A nanobody against the BRCT domain of a DNA ligase

The surface covered by this nanobody lay on the BRCT domain of DNA ligase from Syntrophotalea carbinolica. It combined a helical stretch rich in acidic side chains with a neighbouring hydrophobic patch, edged by a strand and polar loop residues.

Target sequence: RSGGPLTGKSFVFTGSLTRFSRKQAQEMVERLGGRASGSVSKKTDCVVAGEAAGSKLEKARQLNIQILSEEEFLQMIDTLEEA

Starting nanobody: QVQLQESGGGLVQPGGSLRLSCAASGFTFSAYAMSWVRQAPGEGREWVSSIRPRGSKTYYADSVKGRFTIARDNVKNTLYLLMDSLKSDDTAVYYCARFDLRRLGYDSWGQGTQVTVSS

The two are predicted to dock like this:
């Protein structure tokens, strides 16, 4: 579990996810060593934005946090799991 | 030293087609996922499509699904976007971007190519 490619990386999921549930998203990140949290902070490495994302997306911009769409997130996960 | 150069944009009527190209140099192209991202006047950047390093899987925004096709040629180090059934809403500057897994985002961008869809 430790030593996966997302070790030390923290993710926040915001808005209405259309491709997968929040539990599925959390499991995707966790099996690669990462973490999911409920709020955006300066420790957040990536925000994954679904539909109707709001204040968490604005906070991510203020903190210069990387923002990915659901599809960009899936591309990332798929590529890491192929390795 | 990483260089990405887009081409193939232009003026086209609604319903028309264009093929964009992005020539890549200065890095091992086949080792990176690549994306097309567009920006309309006065708007933020909007992700359009991505493709895995070896081209085994492609990803599309809902707004372009069924109309656009991303492809890559890892021998010629070139990324493509085939755009069909173009609409006025597709008018934007289109950028080629390299996805960096370590940064969880894009670390290199081209200068963009303008696509204008109007009658």
């Amino acid at each position: 579990r430790s030593g996966g490619p997302l070790t030390g990386k923290s993710f926040v999921f915001t808005g209405s996810l259309t491709r997968f549930s929040r539990k599925q998203a959390q499991e995707m990140v966790e099996r690669l060593g990462g973490r999911a949290s409920g709020s955006v902070s300066k420790k957040t490495d990536c925000v994954v934005a679904g539909e109707a994302a709001g204040s968490k997306l604005e906070k991510a911009r203020q903190l210069n946090i990387q923002i990915l769409s659901e599809e960009e997130f899936l591309q990332m996960i798929d590529t890491l799991e192929e390795a | 030293q990483v260089q990405l150069q887009e081409s193939g944009g232009g003026l086209v009527q609604p319903g028309g087609s264009l093929r964009l190209s992005c020539a890549a140099s200065g890095f091992t192209f086949s080792a990176y996922a690549m994306s097309w991202v567009r920006q309309a006047p006065g708007e933020g950047r909007e992700w359009v499509s991505s493709i895995r390093p070896r081209g085994s899987k492609t990803y599309y925004a809902d707004s372009v699904k069924g109309r656009f096709t991303i492809a890559r040629d890892n021998v010629k180090n070139t990324l493509y976007l085939l755009m069909d059934s173009l609409k006025s809403d597709d008018t934007a500057v289109y950028y080629c971007a390299r996805f960096d897994l370590r940064r969880l985002g894009y670390d290199s961008w081209g200068q963009g190519t303008q696509v204008t869809v109007s009658s």

Every structure and outcome described here reflects a computed prediction of the interface, and none was measured in a laboratory. Residues are numbered sequentially along each chain, not by an antibody scheme.

In the starting model, the binder's second binding loop, CDR2, faced the helical stretch. Its Arg52 formed salt bridges with target Asp78 and Glu82, while its Lys57 and Tyr59 also engaged Asp78. From CDR3, Phe99, Leu101 and Leu104 covered target Phe11, Leu68, Met76 and Leu80. Each variant was compared with the parent sequence, meaning the best design up to that point.

1. A33K, in CDR1, was predicted to strengthen binding. Alanine had only grazed target Gln75, whereas the longer lysine hydrogen-bonded to it. Binder Tyr106 also gained a backbone hydrogen bond to target Gln66, though binder Arg52 and Pro53 lost some packing. The new bonds may have outweighed that loss, and the mutation was kept.

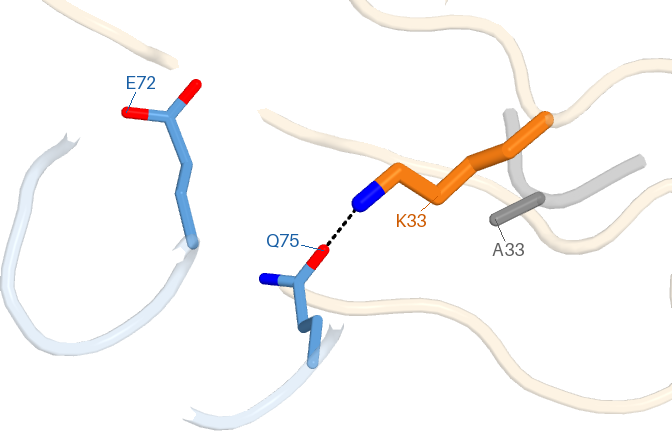
A33K is shown with the old side chain in gray, the new one in orange, and target Glu72 and Gln75 in blue. The close-ups each come from a single predicted structure, whose polar contacts are dashed; some don't hold up in repeat predictions, and the text doesn't count them.

2. With G105R, in CDR3, predicted affinity rose. Glycine had scarcely reached target Gln66 and Leu68, but arginine lay against Gln66 and hydrogen-bonded to the backbone of target Asn64, a job suited to a long side chain with a donor at its tip. Among other shifts, binder Leu104 reached target Leu6, and binder Lys33 lost its bond to target Gln75. The parent sequence now carried A33K and G105R.

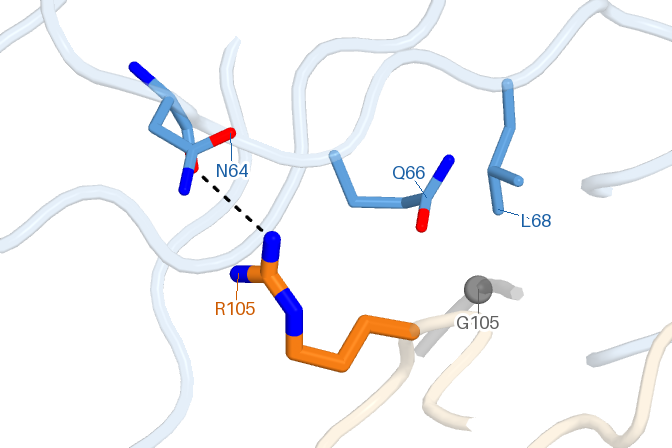
G105R is shown with target Asn64, Gln66 and Leu68.

3. L101T, in CDR3, was expected to reduce affinity. Leucine had rested against target Leu80, while the shorter, more polar threonine made no lasting contact. Losing this hydrophobic pairing probably cost more than was recovered when binder Lys33 bonded to target Gln75 again. Leucine was retained.

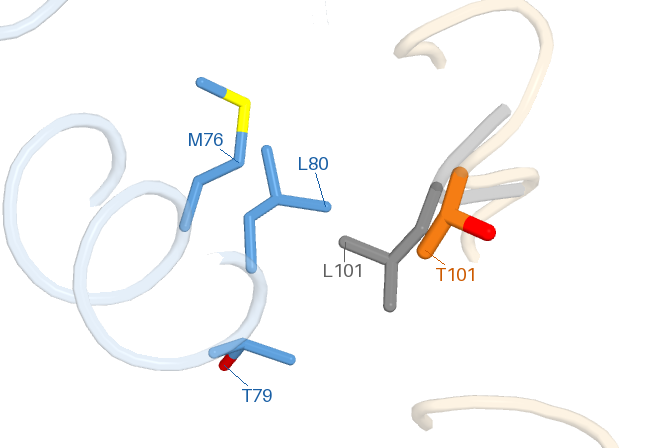
L101T is shown with target Met76, Thr79 and Leu80.

4. R102E, in CDR3, left predicted affinity essentially unchanged. Both residues hydrogen-bonded to target Lys9 through their own backbone, which may explain why even a charge reversal mattered so little. The mutation was not carried forward.

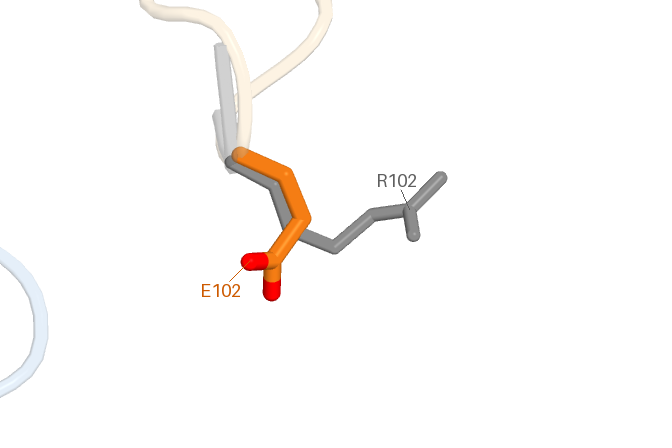
R102E is shown with no target residue near enough to draw.

5. Together, R52H, K57Q and R105L were predicted to weaken binding greatly. They removed the CDR2 charges that had paired with target Asp78 and Glu82, along with the CDR3 donor to target Asn64. The nanobody could not be placed reliably, so its new contacts were unknown and no single mutation could be blamed.

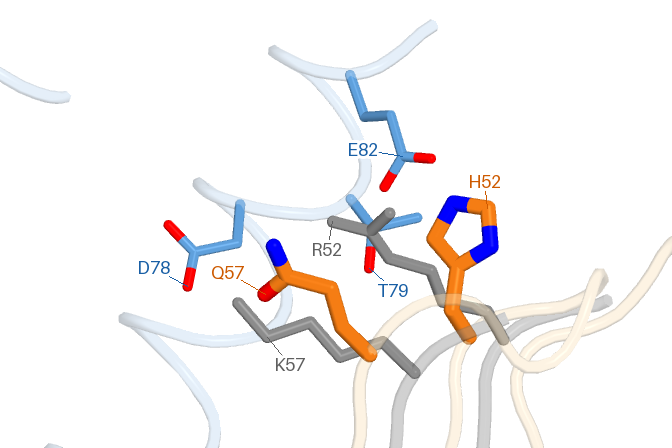
R52H and K57Q are shown with target Asp78, Thr79 and Glu82.

6. With K33T, R52E and R102W, predicted affinity fell sharply. Binder Thr33 hydrogen-bonded to target Gln75, and binder Trp102 preserved the backbone bond to target Lys9. Binder Glu52, however, put a negative charge beside target Asp78 and Glu82, where arginine had made salt bridges. Repulsion was the likeliest cause, although this variant did not isolate it.

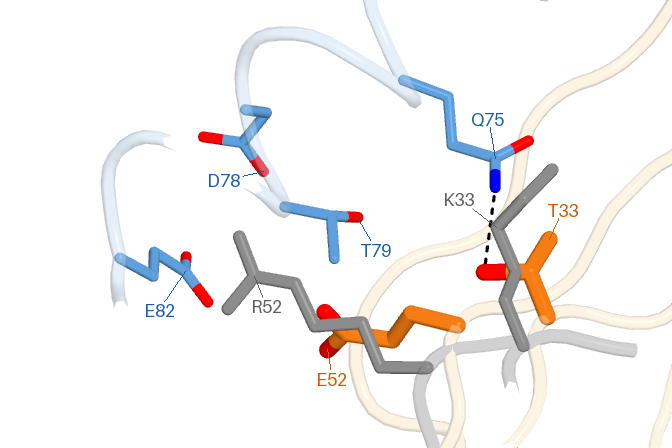
R52E and K33T are shown with target Gln75, Asp78, Thr79 and Glu82.

7. Y106N, in CDR3, was expected to reduce affinity severely. Tyrosine had hydrogen-bonded to target Glu72, and had both leaned on target Gln66 and bonded to it through the backbone. No dependable arrangement emerged for the variant. Asparagine can also form hydrogen bonds, but it was perhaps too short to span these two residues.

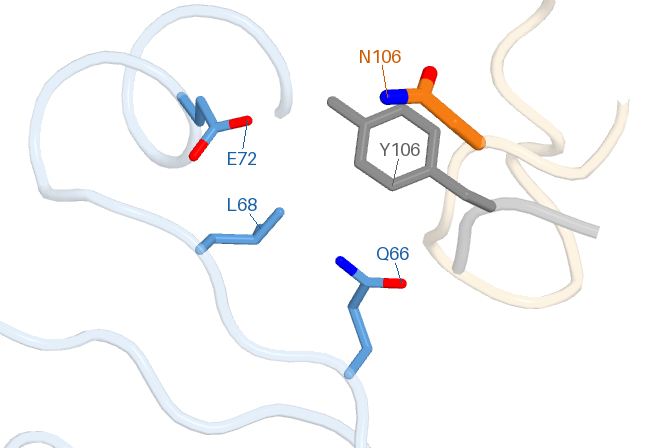
Y106N is shown with target Gln66, Leu68 and Glu72.

8. R105H brought a large fall in predicted affinity. Histidine still lay against target Gln66 but lacked the bond to the backbone of target Asn64, suggesting that arginine's reach mattered. New hydrogen bonds elsewhere, including one from binder Ser56 to target Glu82, did not compensate. The contacts only partly explained so large a drop.

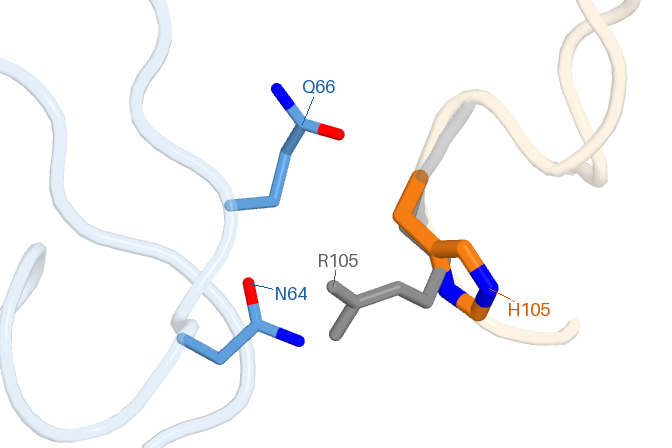
R105H is shown with target Asn64 and Gln66.

9. The combination of K57Y, F99I and L104F was predicted to weaken binding markedly. In the parent sequence, Lys57 had paired with target Asp78, Phe99 had covered target Met76, and Leu104 had nestled among target Leu6, Lys9 and Phe11. The variant's complex was too uncertain to interpret, so the lost charge, the reshaped hydrophobic surface or both could have been responsible.

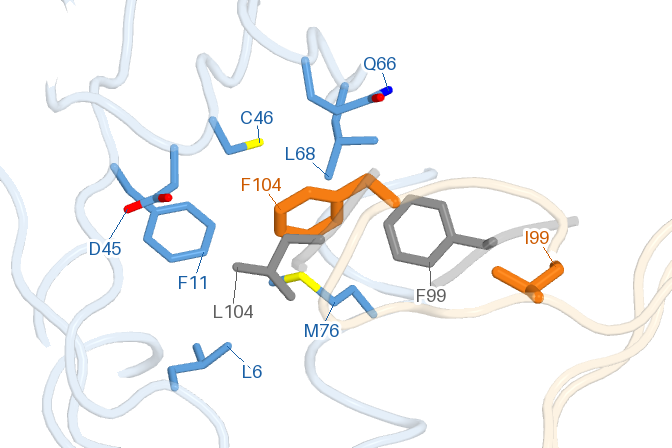
L104F and F99I are shown with target residues including Leu6, Phe11, Leu68 and Met76.

10. For S50Y, L104F and R105N, predicted affinity fell steeply. Binder Ser50, in CDR2, had only skimmed target Gln75, while binder Leu104 and Arg105 had contacted the hydrophobic patch and the adjacent loop. No trustworthy placement was found. The two added rings may have crowded the interface, and asparagine probably could not reach target Asn64.

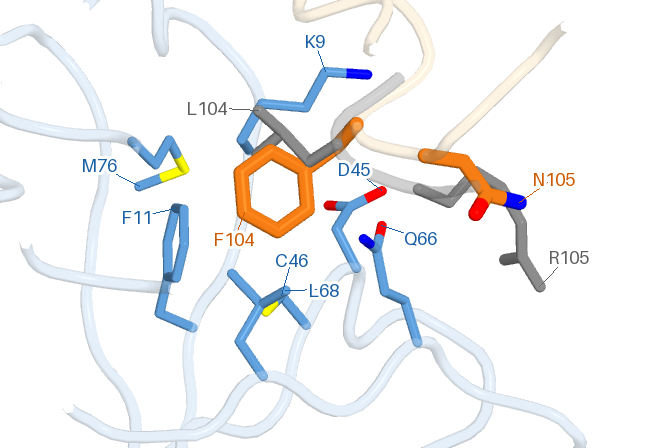
L104F and R105N are shown with target residues including Lys9, Phe11, Gln66 and Leu68.

11. Y59N, in CDR2, was expected to reduce affinity greatly. Asparagine kept tyrosine's contact with target Gln75 but lost its hydrogen bond to target Asp78. In the binder's framework, Asp62 also lost a backbone bond to target Glu71, and Lys65 came near the like-charged target Arg19. Tyrosine's length appeared to let it serve two helical residues at once.

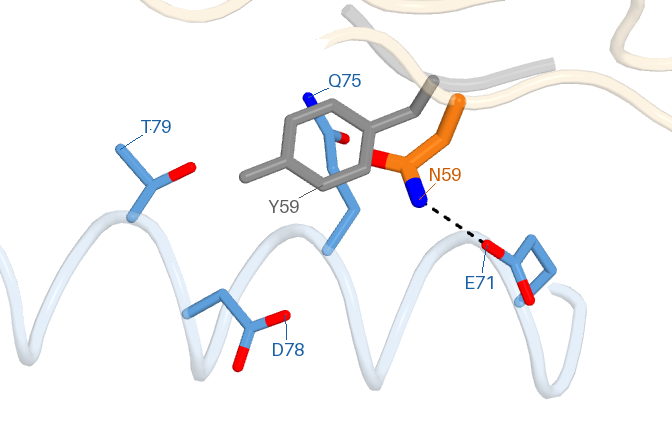
Y59N is shown with target Glu71, Gln75, Asp78 and Thr79.

12. R52I was predicted to weaken binding drastically. Besides its salt bridges with target Asp78 and Glu82, arginine had bonded to the Asp78 backbone and pressed against target Thr79. The variant had no well-defined binding position. Isoleucine offers neither a charge nor a side-chain donor, so this single mutation suggested that the polar network was important.

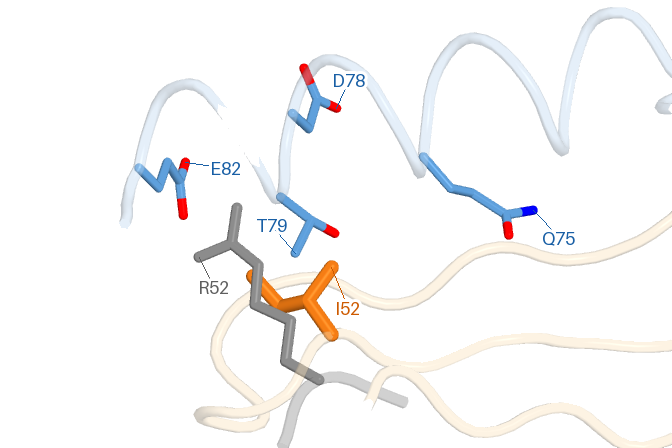
R52I is shown with target Gln75, Asp78, Thr79 and Glu82.

13. When S50R, R52S and L101I were combined, predicted affinity fell far below that of the parent sequence. The mutations put a long side chain near target Gln75, removed the arginine serving target Asp78 and Glu82, and altered the branching beside target Leu80. The resulting geometry was unreliable, but an arginine at binder position 50 evidently did not rescue this combination.

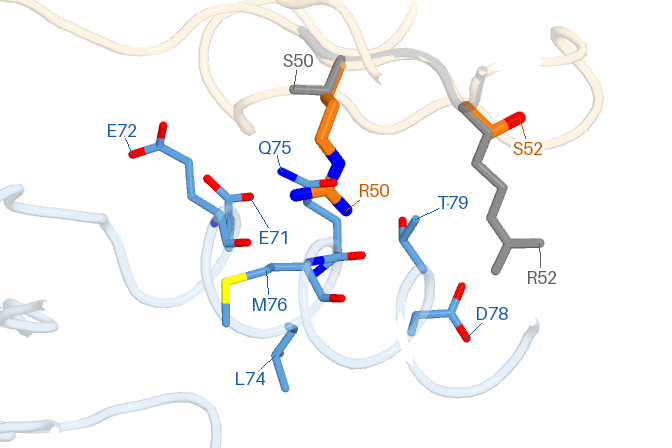
S50R and R52S are laid onto the earlier design's pose, with target residues including Gln75, Asp78 and Thr79.

14. S50Y alone was expected to reduce affinity sharply. Serine had made only marginal contact with target Gln75, yet with tyrosine the nanobody could not be positioned with any certainty. The likely reason was a lack of room, since a residue that makes little contact can still occupy a tight space.

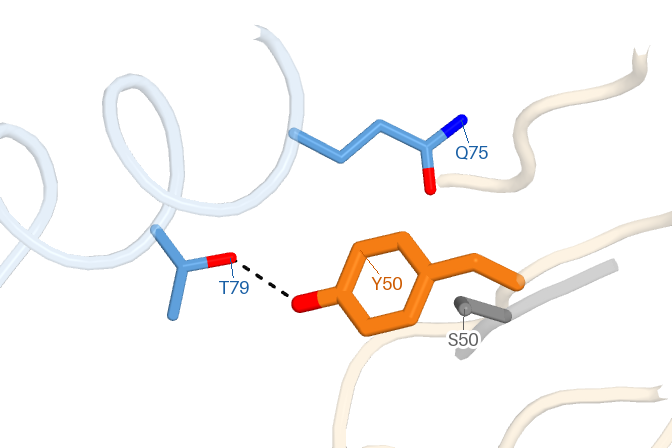
S50Y is shown with target Gln75 and Thr79.

15. With Y59K, predicted affinity fell heavily. Tyrosine had lain along target Gln75 and bonded to target Asp78. Lysine might seem a natural partner for that acid, but no credible complex resulted. As with Y59N, the result suggested a need for the rigid ring and the hydroxyl it holds in place.

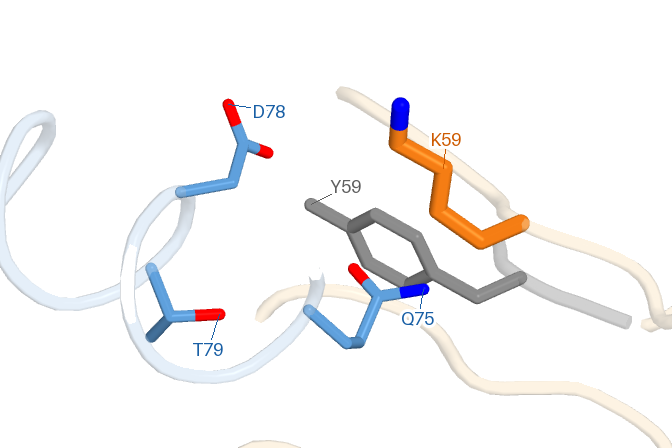
Y59K is shown with target Gln75, Asp78 and Thr79.

16. K33S, S50T and R102D were together predicted to strengthen binding. Binder Thr50, one methyl group larger than serine, now fitted against target Gln75. Binder Ser33, like the lysine before it, hardly met the target, and binder Asp102 kept the backbone bond to target Lys9. Closer packing was a plausible explanation, but the credit could not be divided. All three mutations entered the parent sequence.

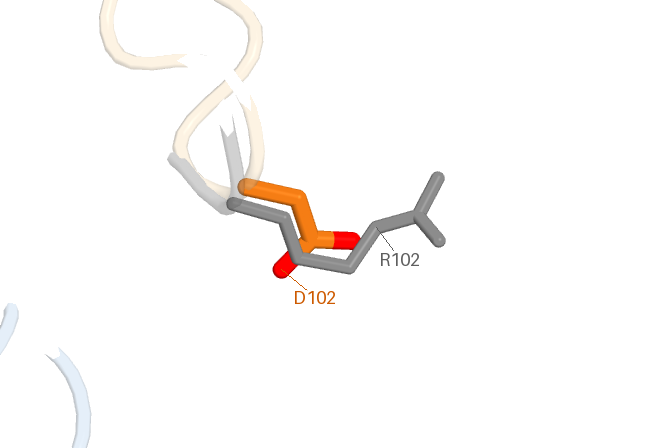
R102D is shown with no target residue near enough to draw.

17. T50S, D102R and R105G, which restored three starting residues, were expected to reduce affinity greatly. They removed the methyl group near target Gln75 and the arginine that had reached target Asn64 and Gln66, and the modelled placement became uncertain. Since binder position 102 had tolerated a charge reversal, the other two mutations were the likelier causes.

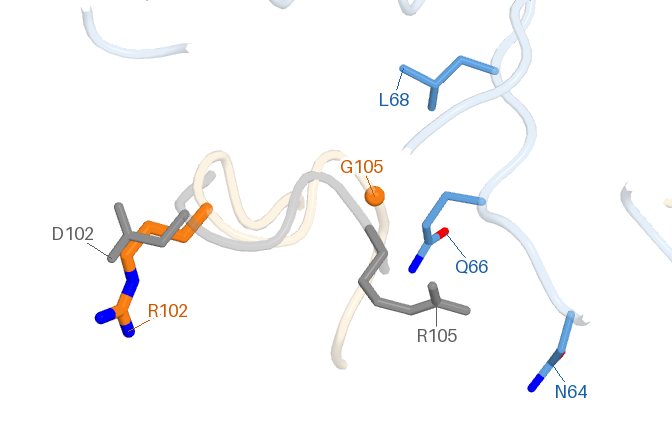
R105G and D102R are shown with target Asn64, Gln66 and Leu68.

18. With T50S, R52K and L104Y, predicted affinity fell steeply. Serine offered target Gln75 less surface, lysine kept the charge facing target Asp78 and Glu82 but lacked arginine's forked donor group, and tyrosine added bulk where leucine had met target Leu6, Lys9 and Phe11. Without a reliable structure or separate tests, any of these could have contributed.

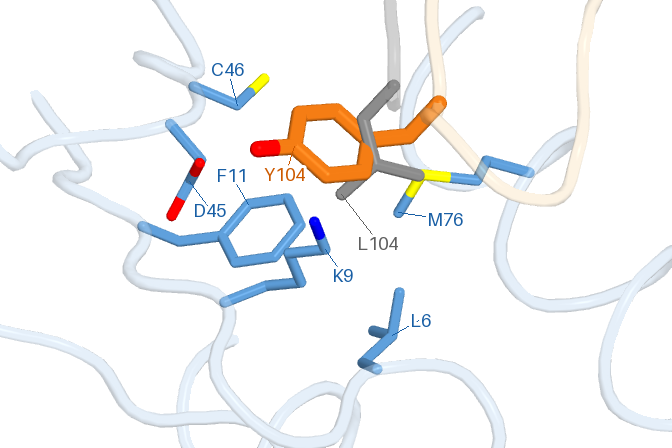
L104Y is shown with target residues including Leu6, Lys9, Phe11 and Met76.

19. K57H, Y59L and L101I were jointly predicted to weaken binding severely. The first two replaced side chains that had given target Asp78 a salt bridge and a hydrogen bond, and the third reshaped the partner of target Leu80. New contacts could not be assigned, though poorer pairing with Asp78 would be consistent with the other CDR2 variants.

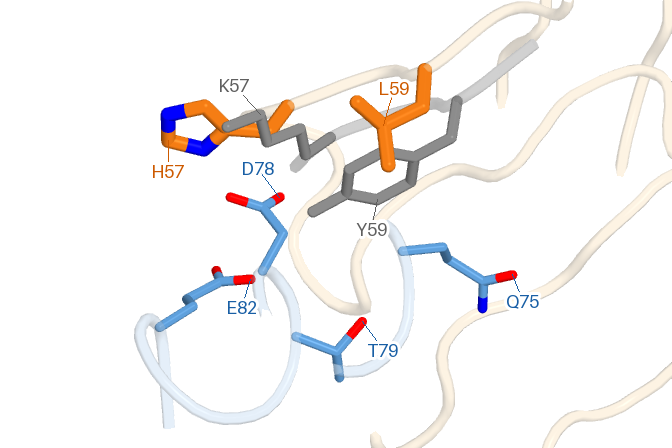
Y59L and K57H are shown with target Gln75, Asp78, Thr79 and Glu82.

The best design overall was variant 16, which differed from the start by A33S, S50T, R102D and G105R. Its interface was modelled with confidence, and its predicted binding was far stronger than that of the starting nanobody.

Final sequence: QVQLQESGGGLVQPGGSLRLSCAASGFTFSAYSMSWVRQAPGEGREWVSTIRPRGSKTYYADSVKGRFTIARDNVKNTLYLLMDSLKSDDTAVYYCARFDLDRLRYDSWGQGTQVTVSS

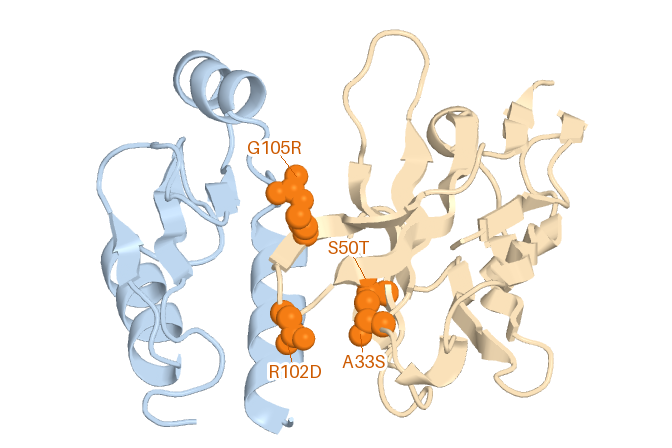
The final complex is shown with the target in pale blue, the binder in pale orange, and side chains that differ from the start as orange spheres.

Along the target's acidic helical stretch, the predictions favored binder Arg52 facing target Asp78 and Glu82, and binder Tyr59 spanning target Gln75 and Asp78. In CDR3 they favored hydrophobic Leu101 against target Leu80, the long donor Arg105 reaching the backbone of target Asn64, and Tyr106 linking target Gln66 and Glu72. Single mutations supported each of these choices. Binder Lys57, Phe99 and Leu104 supplied a further salt bridge and hydrophobic cover, but were changed only in combinations, and the contacting framework residues Trp47 and Asp62 were never varied.

The predictions also favored a small residue such as threonine at binder position 50, while positions 33 and 102 appeared more permissive. They argued against bulk at binder position 50, an acidic or hydrophobic residue at 52, shorter side chains at 59, 101, 105 and 106, and, less certainly, an aromatic ring at 104.